# A minibinder against an Rrf2 family transcriptional regulator

The target was an Rrf2 family transcriptional regulator from Enterobacteriaceae, possibly a single domain of it.

Target sequence: MIIASRHEAAFEILCALNSTDITPVSELTIKTGRCNSAIEQVMSPLRRAGLVESLRGPGGGYRMTRPLTQINVSDLINALDTNHVNKRNTGLLAALMPQIQLTPLSDLADRLASAGGAA

Starting minibinder, 69 residues: PRIDVEELSDAEVEELAIVGTLLAADEDAPPFSEEEYDLVDRAAAEFIRRVGREEAHRRFLDRLARFLA

This is the structural model for those sequences.
């Protein structure tokens, strides 16, 4: 499994979207602090993987195809894989991969929001 | 000379296991040598042995979330 700045960007962008309403790219730039082109570069593979969908034209933008509770860490990693599938899983990724694959991105988001609050 | 992970403190083995795993996976970080991959694998196994699989998973997810932020 490979983790890069594109995964960080994608995680932040998915956290800024929702699955019910279209979010314009201009709103995403404000919420994430990323420029339009950076957001679009990440959105292309997410759309191809079926994690987001787009609406073109006035009032257009993006939404998730399902809630963040139903998008797993493996979904994000696989969507952004740049054909480096041979990179070795090492350490805890190798040892804990089954659990990691099934971890919802909402769990990671909740951990960030509750840092210092949860025991 | 090979590092013996069993002689590391609990804090040292946890840090090596978690941070070592994240750096090994980080495309933007320098690539690891085979010796470094082996060390991280051994540290991960020892960390799981000390705290159990469920606790190791919980601690790793906490750090993974911050790593992605």
């Amino acid at each position: 499994m490979i983790i890069a700045s594109r995964h960080e960007a994608a995680f932040e962008i998915l956290c800024a979207l929702n699955s019910t309403d279209i979010t314009p790219v201009s709103e995403l730039t404000i919420k994430t602090g990323r420029c339009n082109s950076a957001i679009e570069q990440v959105m292309s593979p997410l759309r191809r993987a079926g994690l987001v969908e787009s609406l073109r034209g006035p009032g257009g933008g993006y939404r998730m195809t399902r809630p963040l509770t139903q998008i797993n860490v493996s979904d994000l990693i696989n969507a952004l894989d740049t054909n480096h599938v041979n990179k070795r899983n090492t350490g805890l990724l190798a040892a804990l991969m089954p659990q990691i694959q099934l971890t919802p991105l909402s769990d990671l988001a909740d951990r960030l929001a509750s840092a210092g609050g949860a025991a | 000379p090979r590092i013996d992970v069993e002689e590391l403190s609990d804090a040292e083995v946890e840090e090596l296991a978690i941070v070592g795993t994240l750096l090994a996976a980080d495309e933007d970080a320098p690539p690891f040598s085979e010796e470094e991959y082996d060390l991280v694998d051994r540290a991960a196994a020892e960390f799981i042995r000390r705290v159990g699989r469920e606790e190791a998973h919980r601690r790793f997810l906490d750090r993974l979330a911050r790593f992605l932020a």

The site comprised the target's N-terminal segment (M1 to F11), a loop (K87 to G91) and a mostly helical stretch (L92 to A115). All three binder helices gathered around target L92, while the loop after helix 1 and the end of helix 3 met the N-terminal segment.

All structures and effects on binding were computed, and none was measured at the bench. Each variant was made from the parent sequence, the best design at that point, and compared with it. Mutations always refer to the binder.

## The target's N-terminal segment and L92–L93

Following D26E and F67L, the complex was predicted to be less stable. Binder loop residue 26 only grazed target I3 and K87 with either acid. In helix 3, F67 had rested against target I3, which leucine hardly reached. The parent sequence was kept.

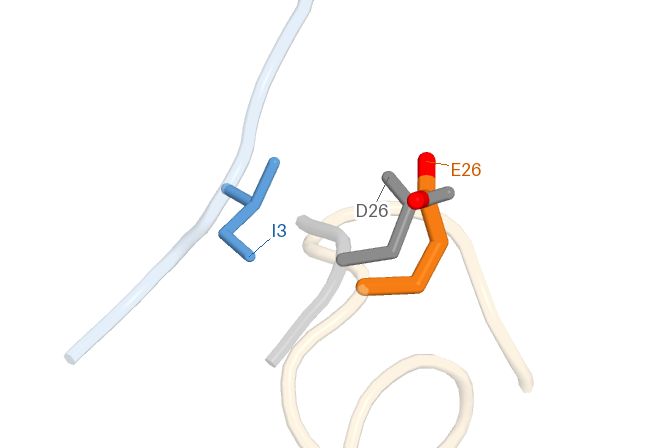
D26E beside target I3, with the old side chain gray, the new one orange and the target blue. Only one of the repeated predictions is pictured each time, with dashes for its possible hydrogen bonds; the discussion ignores those that don't recur across predictions.

T21S: a better binder in the prediction, and the new parent sequence. In helix 1, serine kept threonine's hydrogen bond to the backbone of target L92 and still lay against that residue, but gave up packing with target L93. The hydroxyl seemed to be the useful part, though the contacts did not show why removing the methyl helped.

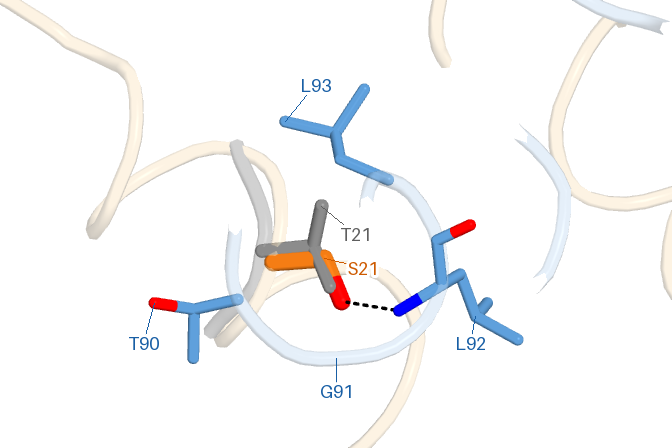
T21S with target T90, G91, L92 and L93.

Carrying A25I and R53S, the modelled complex appeared less stable than the parent's. At the end of helix 1, isoleucine met target L93 instead of I3, and binder residues 25 and 27 both lost their backbone hydrogen bonds to target I3. In helix 3, the short serine gave up arginine's hydrogen bonds to target A95 and Q99. Either mutation could have been responsible.

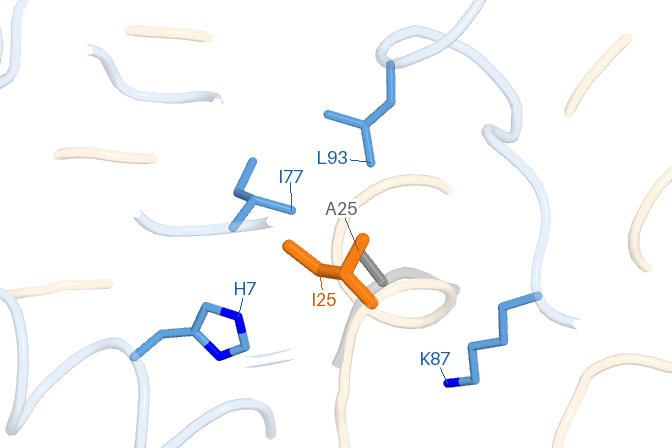
A25I with target H7, I77, K87 and L93, the old binder laid onto the new pose.

Following A25F alone, predicted stability fell sharply. The ring settled against target I77 and L93, and the backbone pairing with target I3 again disappeared. Alanine probably suited this spot because it let the two main chains approach closely.

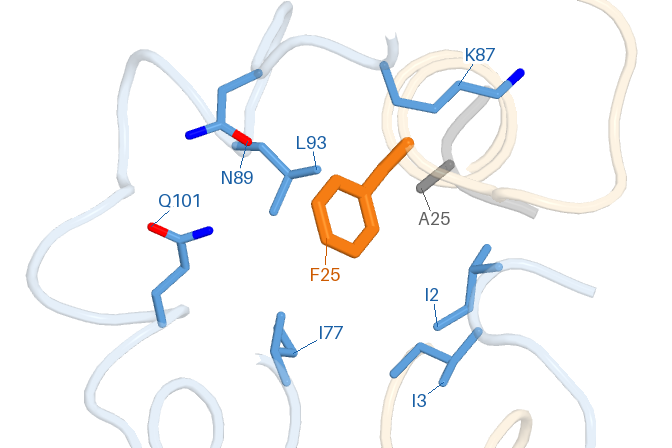
A25F among target residues including I3, I77 and L93.

L68F with A69Y: a worse predicted binder. Near the binder's C-terminus, phenylalanine 68 kept target F11 but exchanged target H7 for I3 and L108. Tyrosine 69 touched target L112, as alanine had. The aromatic pair brought no benefit, and the separate effects were unresolved.

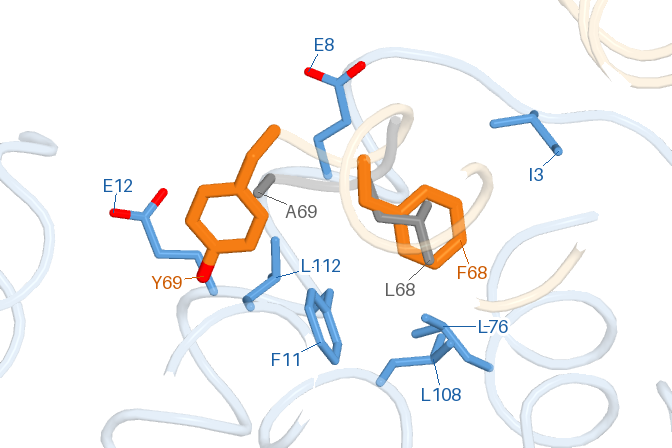
L68F and A69Y near target I3, F11, L108 and L112.

Carrying D28T and F67L, the computed complex appeared far less stable than the parent's. Binder loop residue 28 lost its faint contact with target S5, and leucine 67 found no lasting partner. Binder A25 also came away from target I3, suggesting a wider loosening of this edge.

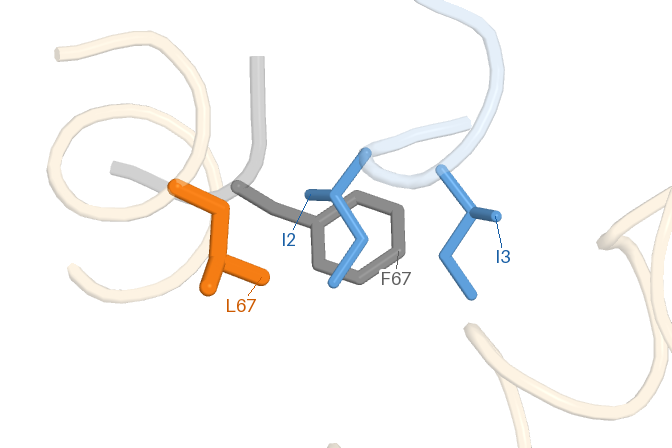
F67L with target I2 and I3.

Following A25V and F67L, the complex was predicted to be less stable. Valine preserved the backbone bond to target I3 and added packing with target M1 and L93, while leucine still reached target I3. However, binder A24 and V40 parted from target T90, which may have offset the gains.

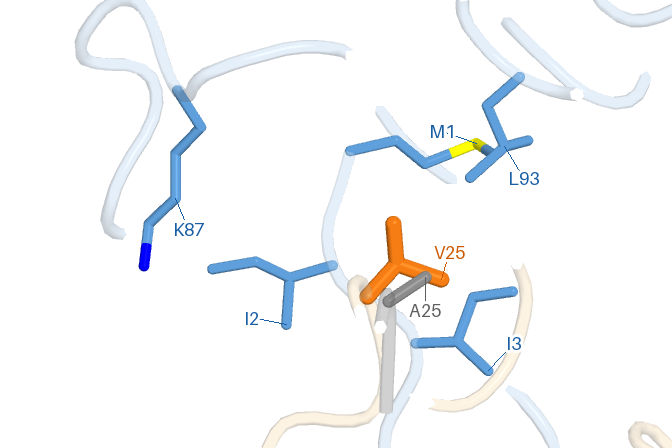
A25V with target M1, I2, I3, K87 and L93.

F67V: a worse binder by prediction. The short, branched side chain only brushed target I3 and E8, so it probably could not replace the ring's packing. Elsewhere, binder D41 lost its salt bridge to target R88.

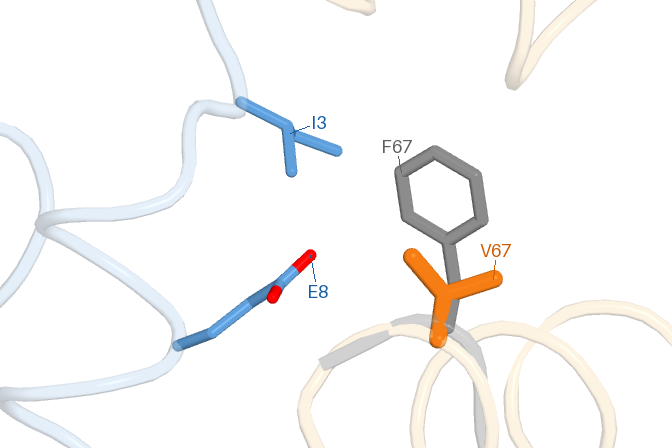
F67V beside target I3 and E8.

## The binder's long loop and the end of helix 3

Carrying F32K, the modelled complex appeared about as stable as the parent's, and the mutation was not kept. Neither side chain at this loop position held a contact with the target. The salt bridge from binder D41 to target R88 vanished here too, so its loss alone did not seem decisive.

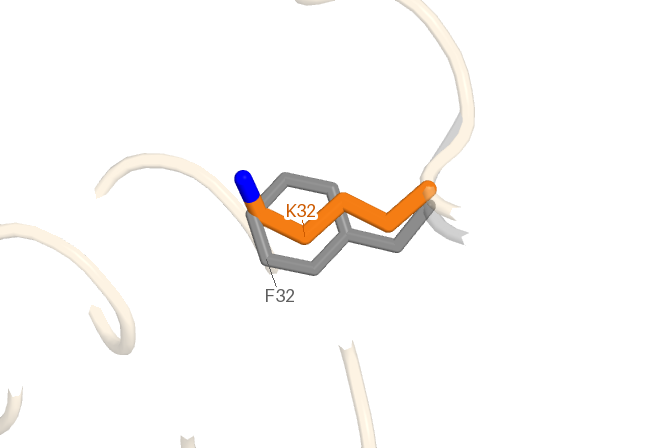
F32K, with no target residue near enough to draw.

Following F67L alone, the complex was predicted to be far less stable. Leucine still lay against target I3, but binder A24, D41 and H57 lost interactions with target T90, R88 and L96, respectively. The local contacts did not explain so large a drop, nor why some paired variants containing F67L had suffered less.

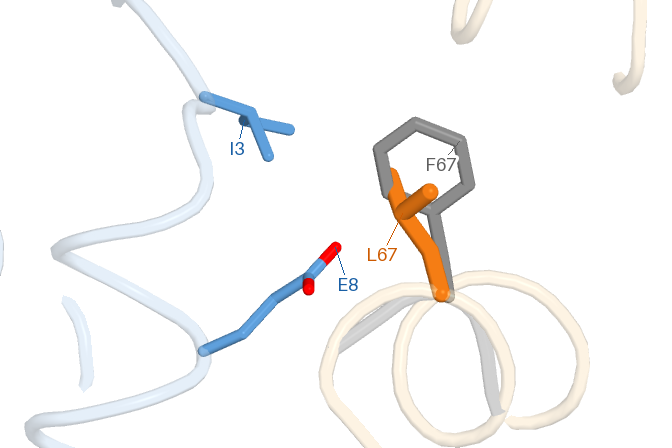
F67L beside target I3 and E8.

D26S with F67R: a better predicted binder, and both mutations entered the parent sequence. Residue 26 kept its backbone hydrogen bond to target K87. Arginine 67 retained the packing against target I3 and added a salt bridge to target E8. A long aliphatic stem with a charged tip plausibly suited these neighbors, although no variant separated its contribution from that of D26S.

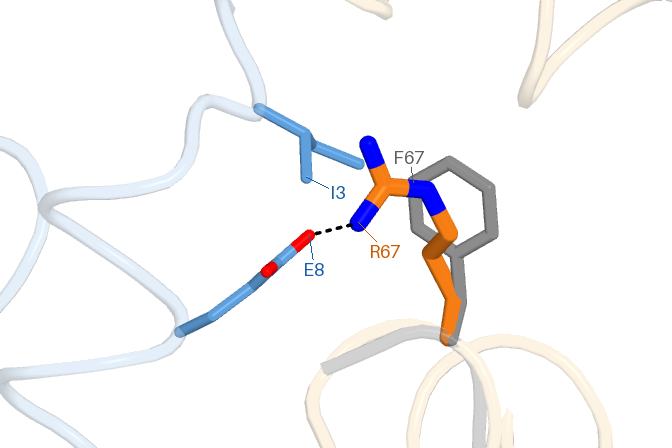
F67R beside target I3 and E8.

Carrying A25I and F47L, the computed complex appeared less stable than the new parent's. Isoleucine kept the backbone bond to target I3 this time, and leucine 47 in helix 2 still met target L92. Binder A24, however, lost its hold on target K87 and T90. Every larger residue tried at position 25 had come with a neighbor's lost contacts, consistent with crowding.

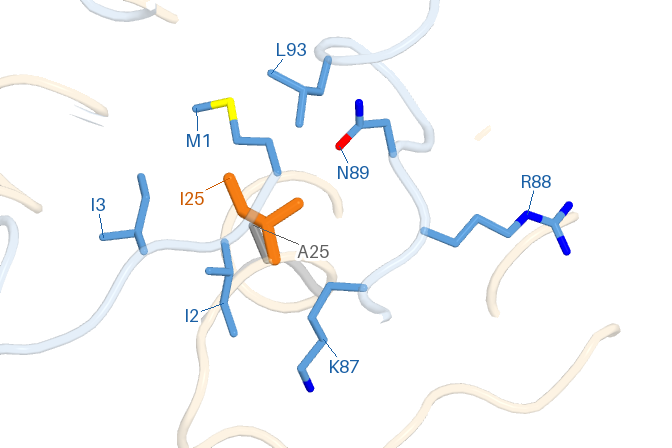
A25I among target residues including M1, I3, K87 and L93.

Following E27W and R67Y, predicted stability dropped steeply. Both aromatics maintained packing against the target's N-terminal segment, but the salt bridges from binder E27 to target R6 and from binder R67 to target E8 were gone. Packing apparently could not substitute for complementary charge.

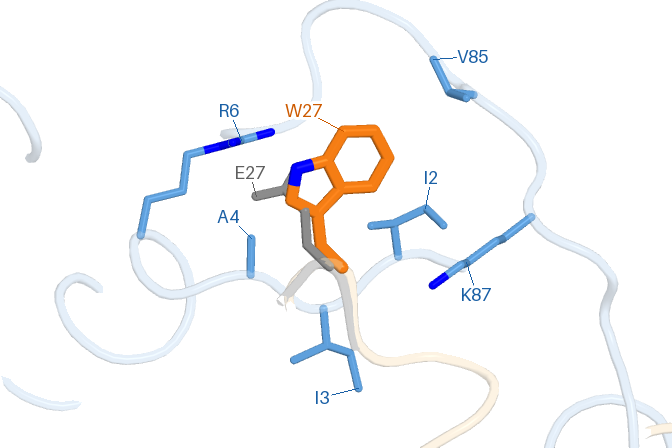
E27W near target I2, I3, A4 and R6.

F32L: a worse binder in the prediction. Neither residue engaged the target steadily, so the contacts offered no explanation. An effect on the binder's own loop was possible.

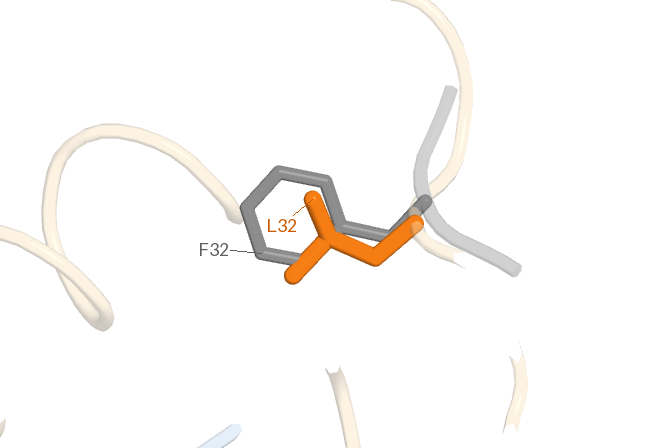
F32L, with no target residue within drawing range.

## The helical face and its flanking contacts

Carrying A44E and L61K, the modelled complex appeared far less stable than the parent's, and the binder could not be placed reliably. In the parent, A44 of helix 2 sat against target G91 and L92, and L61 of helix 3 against target T103 and R111. Burying a charge at either spot would probably be costly.

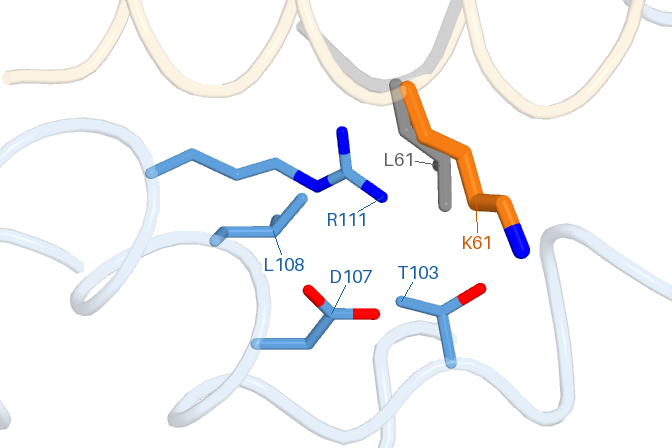
L61K with target T103, D107, L108 and R111, the variant laid onto the earlier design's pose.

Following A56K, the complex was predicted to be much less stable. In helix 3, lysine leaned on target L96, which alanine had only skimmed. Binder R53 meanwhile lost both its packing there and its hydrogen bond to the backbone of target A95. The lysine may have displaced a more useful neighbor.

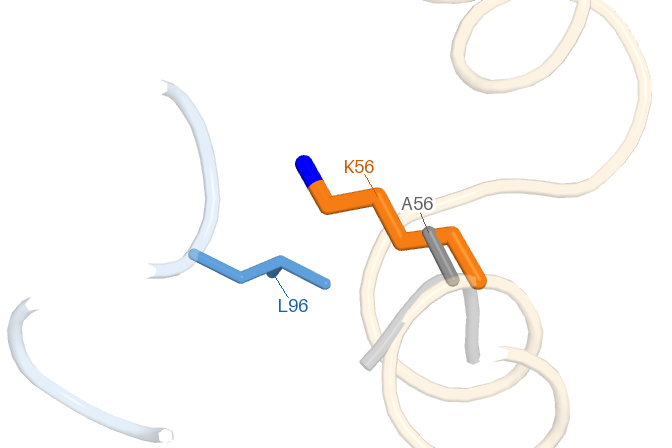
A56K beside target L96.

E27K with R67L: a far worse predicted binder, with no dependable bound arrangement. The mutations removed the binder's salt-bridge partners for target R6 and E8, and lysine may also have repelled target R6. This reading rested only on the parent's contacts.

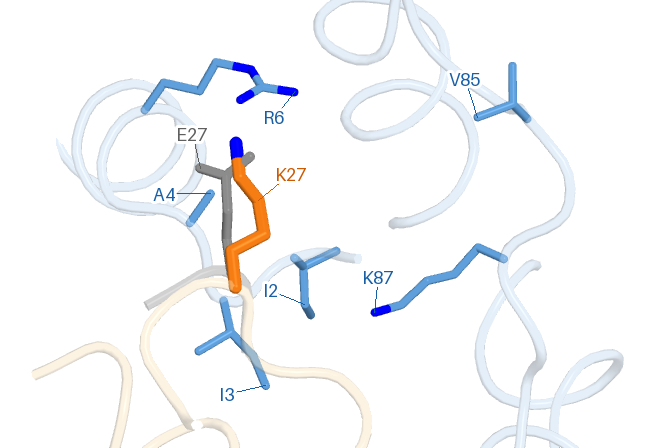
E27K near target I2, I3, A4 and R6.

Carrying R2P and H57L, the computed complex appeared more stable than the parent's, and both mutations were kept. Binder residue 2 had no lasting target contact before or after. In helix 3, leucine 57 lay against target L96 and Q99, as histidine had. A nonpolar side chain may have matched target L96 better, but an indirect contribution from the proline could not be excluded.

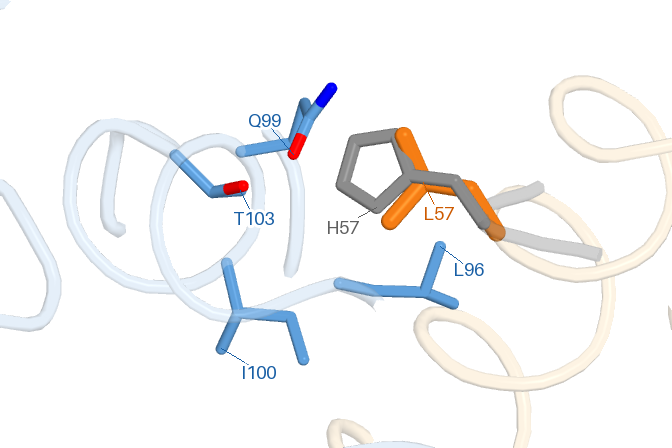
H57L with target L96, Q99, I100 and T103.

Following I18F and A65Q, the complex was predicted to be far less stable. Phenylalanine in helix 1 still met target L92, and glutamine in helix 3 added target R111 to the existing contacts with target L108 and L112. Yet binder A24 and V40 left target T90, and binder D41 lost its salt bridge to target R88. Extra bulk at either position may have shifted the fit.

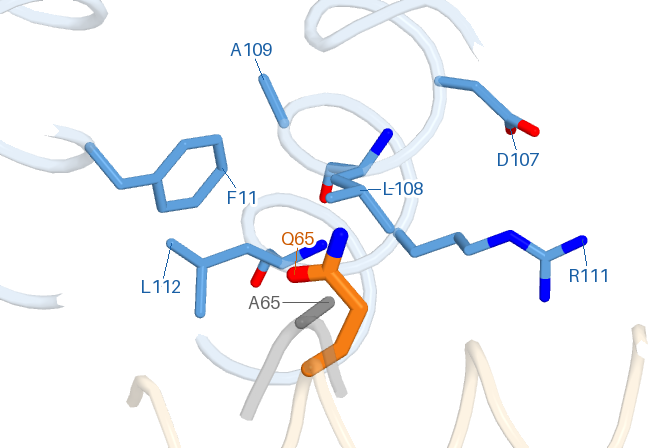
A65Q among target residues including L108, R111 and L112.

## The whole interface

The best design carried R2P, T21S, D26S, H57L and F67R. It was predicted to bind far better than the starting design, with a confidently modelled interface.

Final sequence: PPIDVEELSDAEVEELAIVGSLLAASEDAPPFSEEEYDLVDRAAAEFIRRVGREEALRRFLDRLARRLA

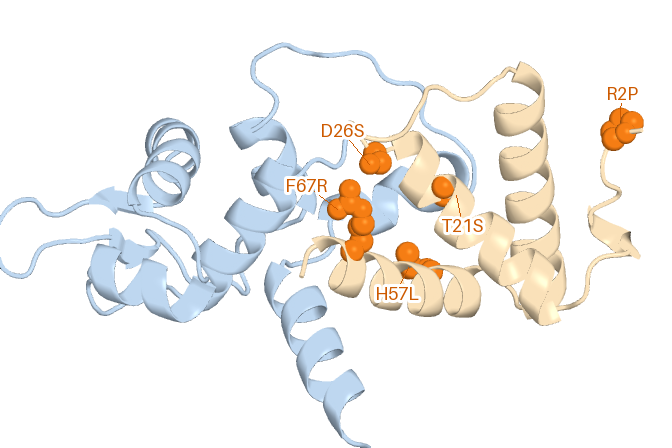
The final complex, with the target pale blue, the binder pale orange and side chains that differ from the start as orange spheres.

The predictions favored a nonpolar cradle for target L92, formed by binder A17, I18, A44, F47, I48 and F60, with a small hydroxyl at position 21 bonding to the target backbone. Binder L57, L61, A65 and L68 extended this surface along helix 3. Alanine was the preferred residue at position 25, where the binder's backbone paired with target I3.

Around that core, the favored design matched the target's charges: binder E27 with target R6, binder E34 and D41 with target R88, and binder D62 with target R111. At position 67, arginine served both target I3 and E8. Several of these positions were never mutated, so their roles were inferred from contacts alone.

The predictions disfavored larger residues at binder position 25, leucine or valine at 67, and lysine at 56. From paired mutations only, they also argued against removing the charge pairs at 27 and 67, introducing charges at 44 and 61, and adding bulk at 18 and 65 or at 68 and 69. A larger side chain that gained contacts while its neighbors lost theirs was generally a poor trade.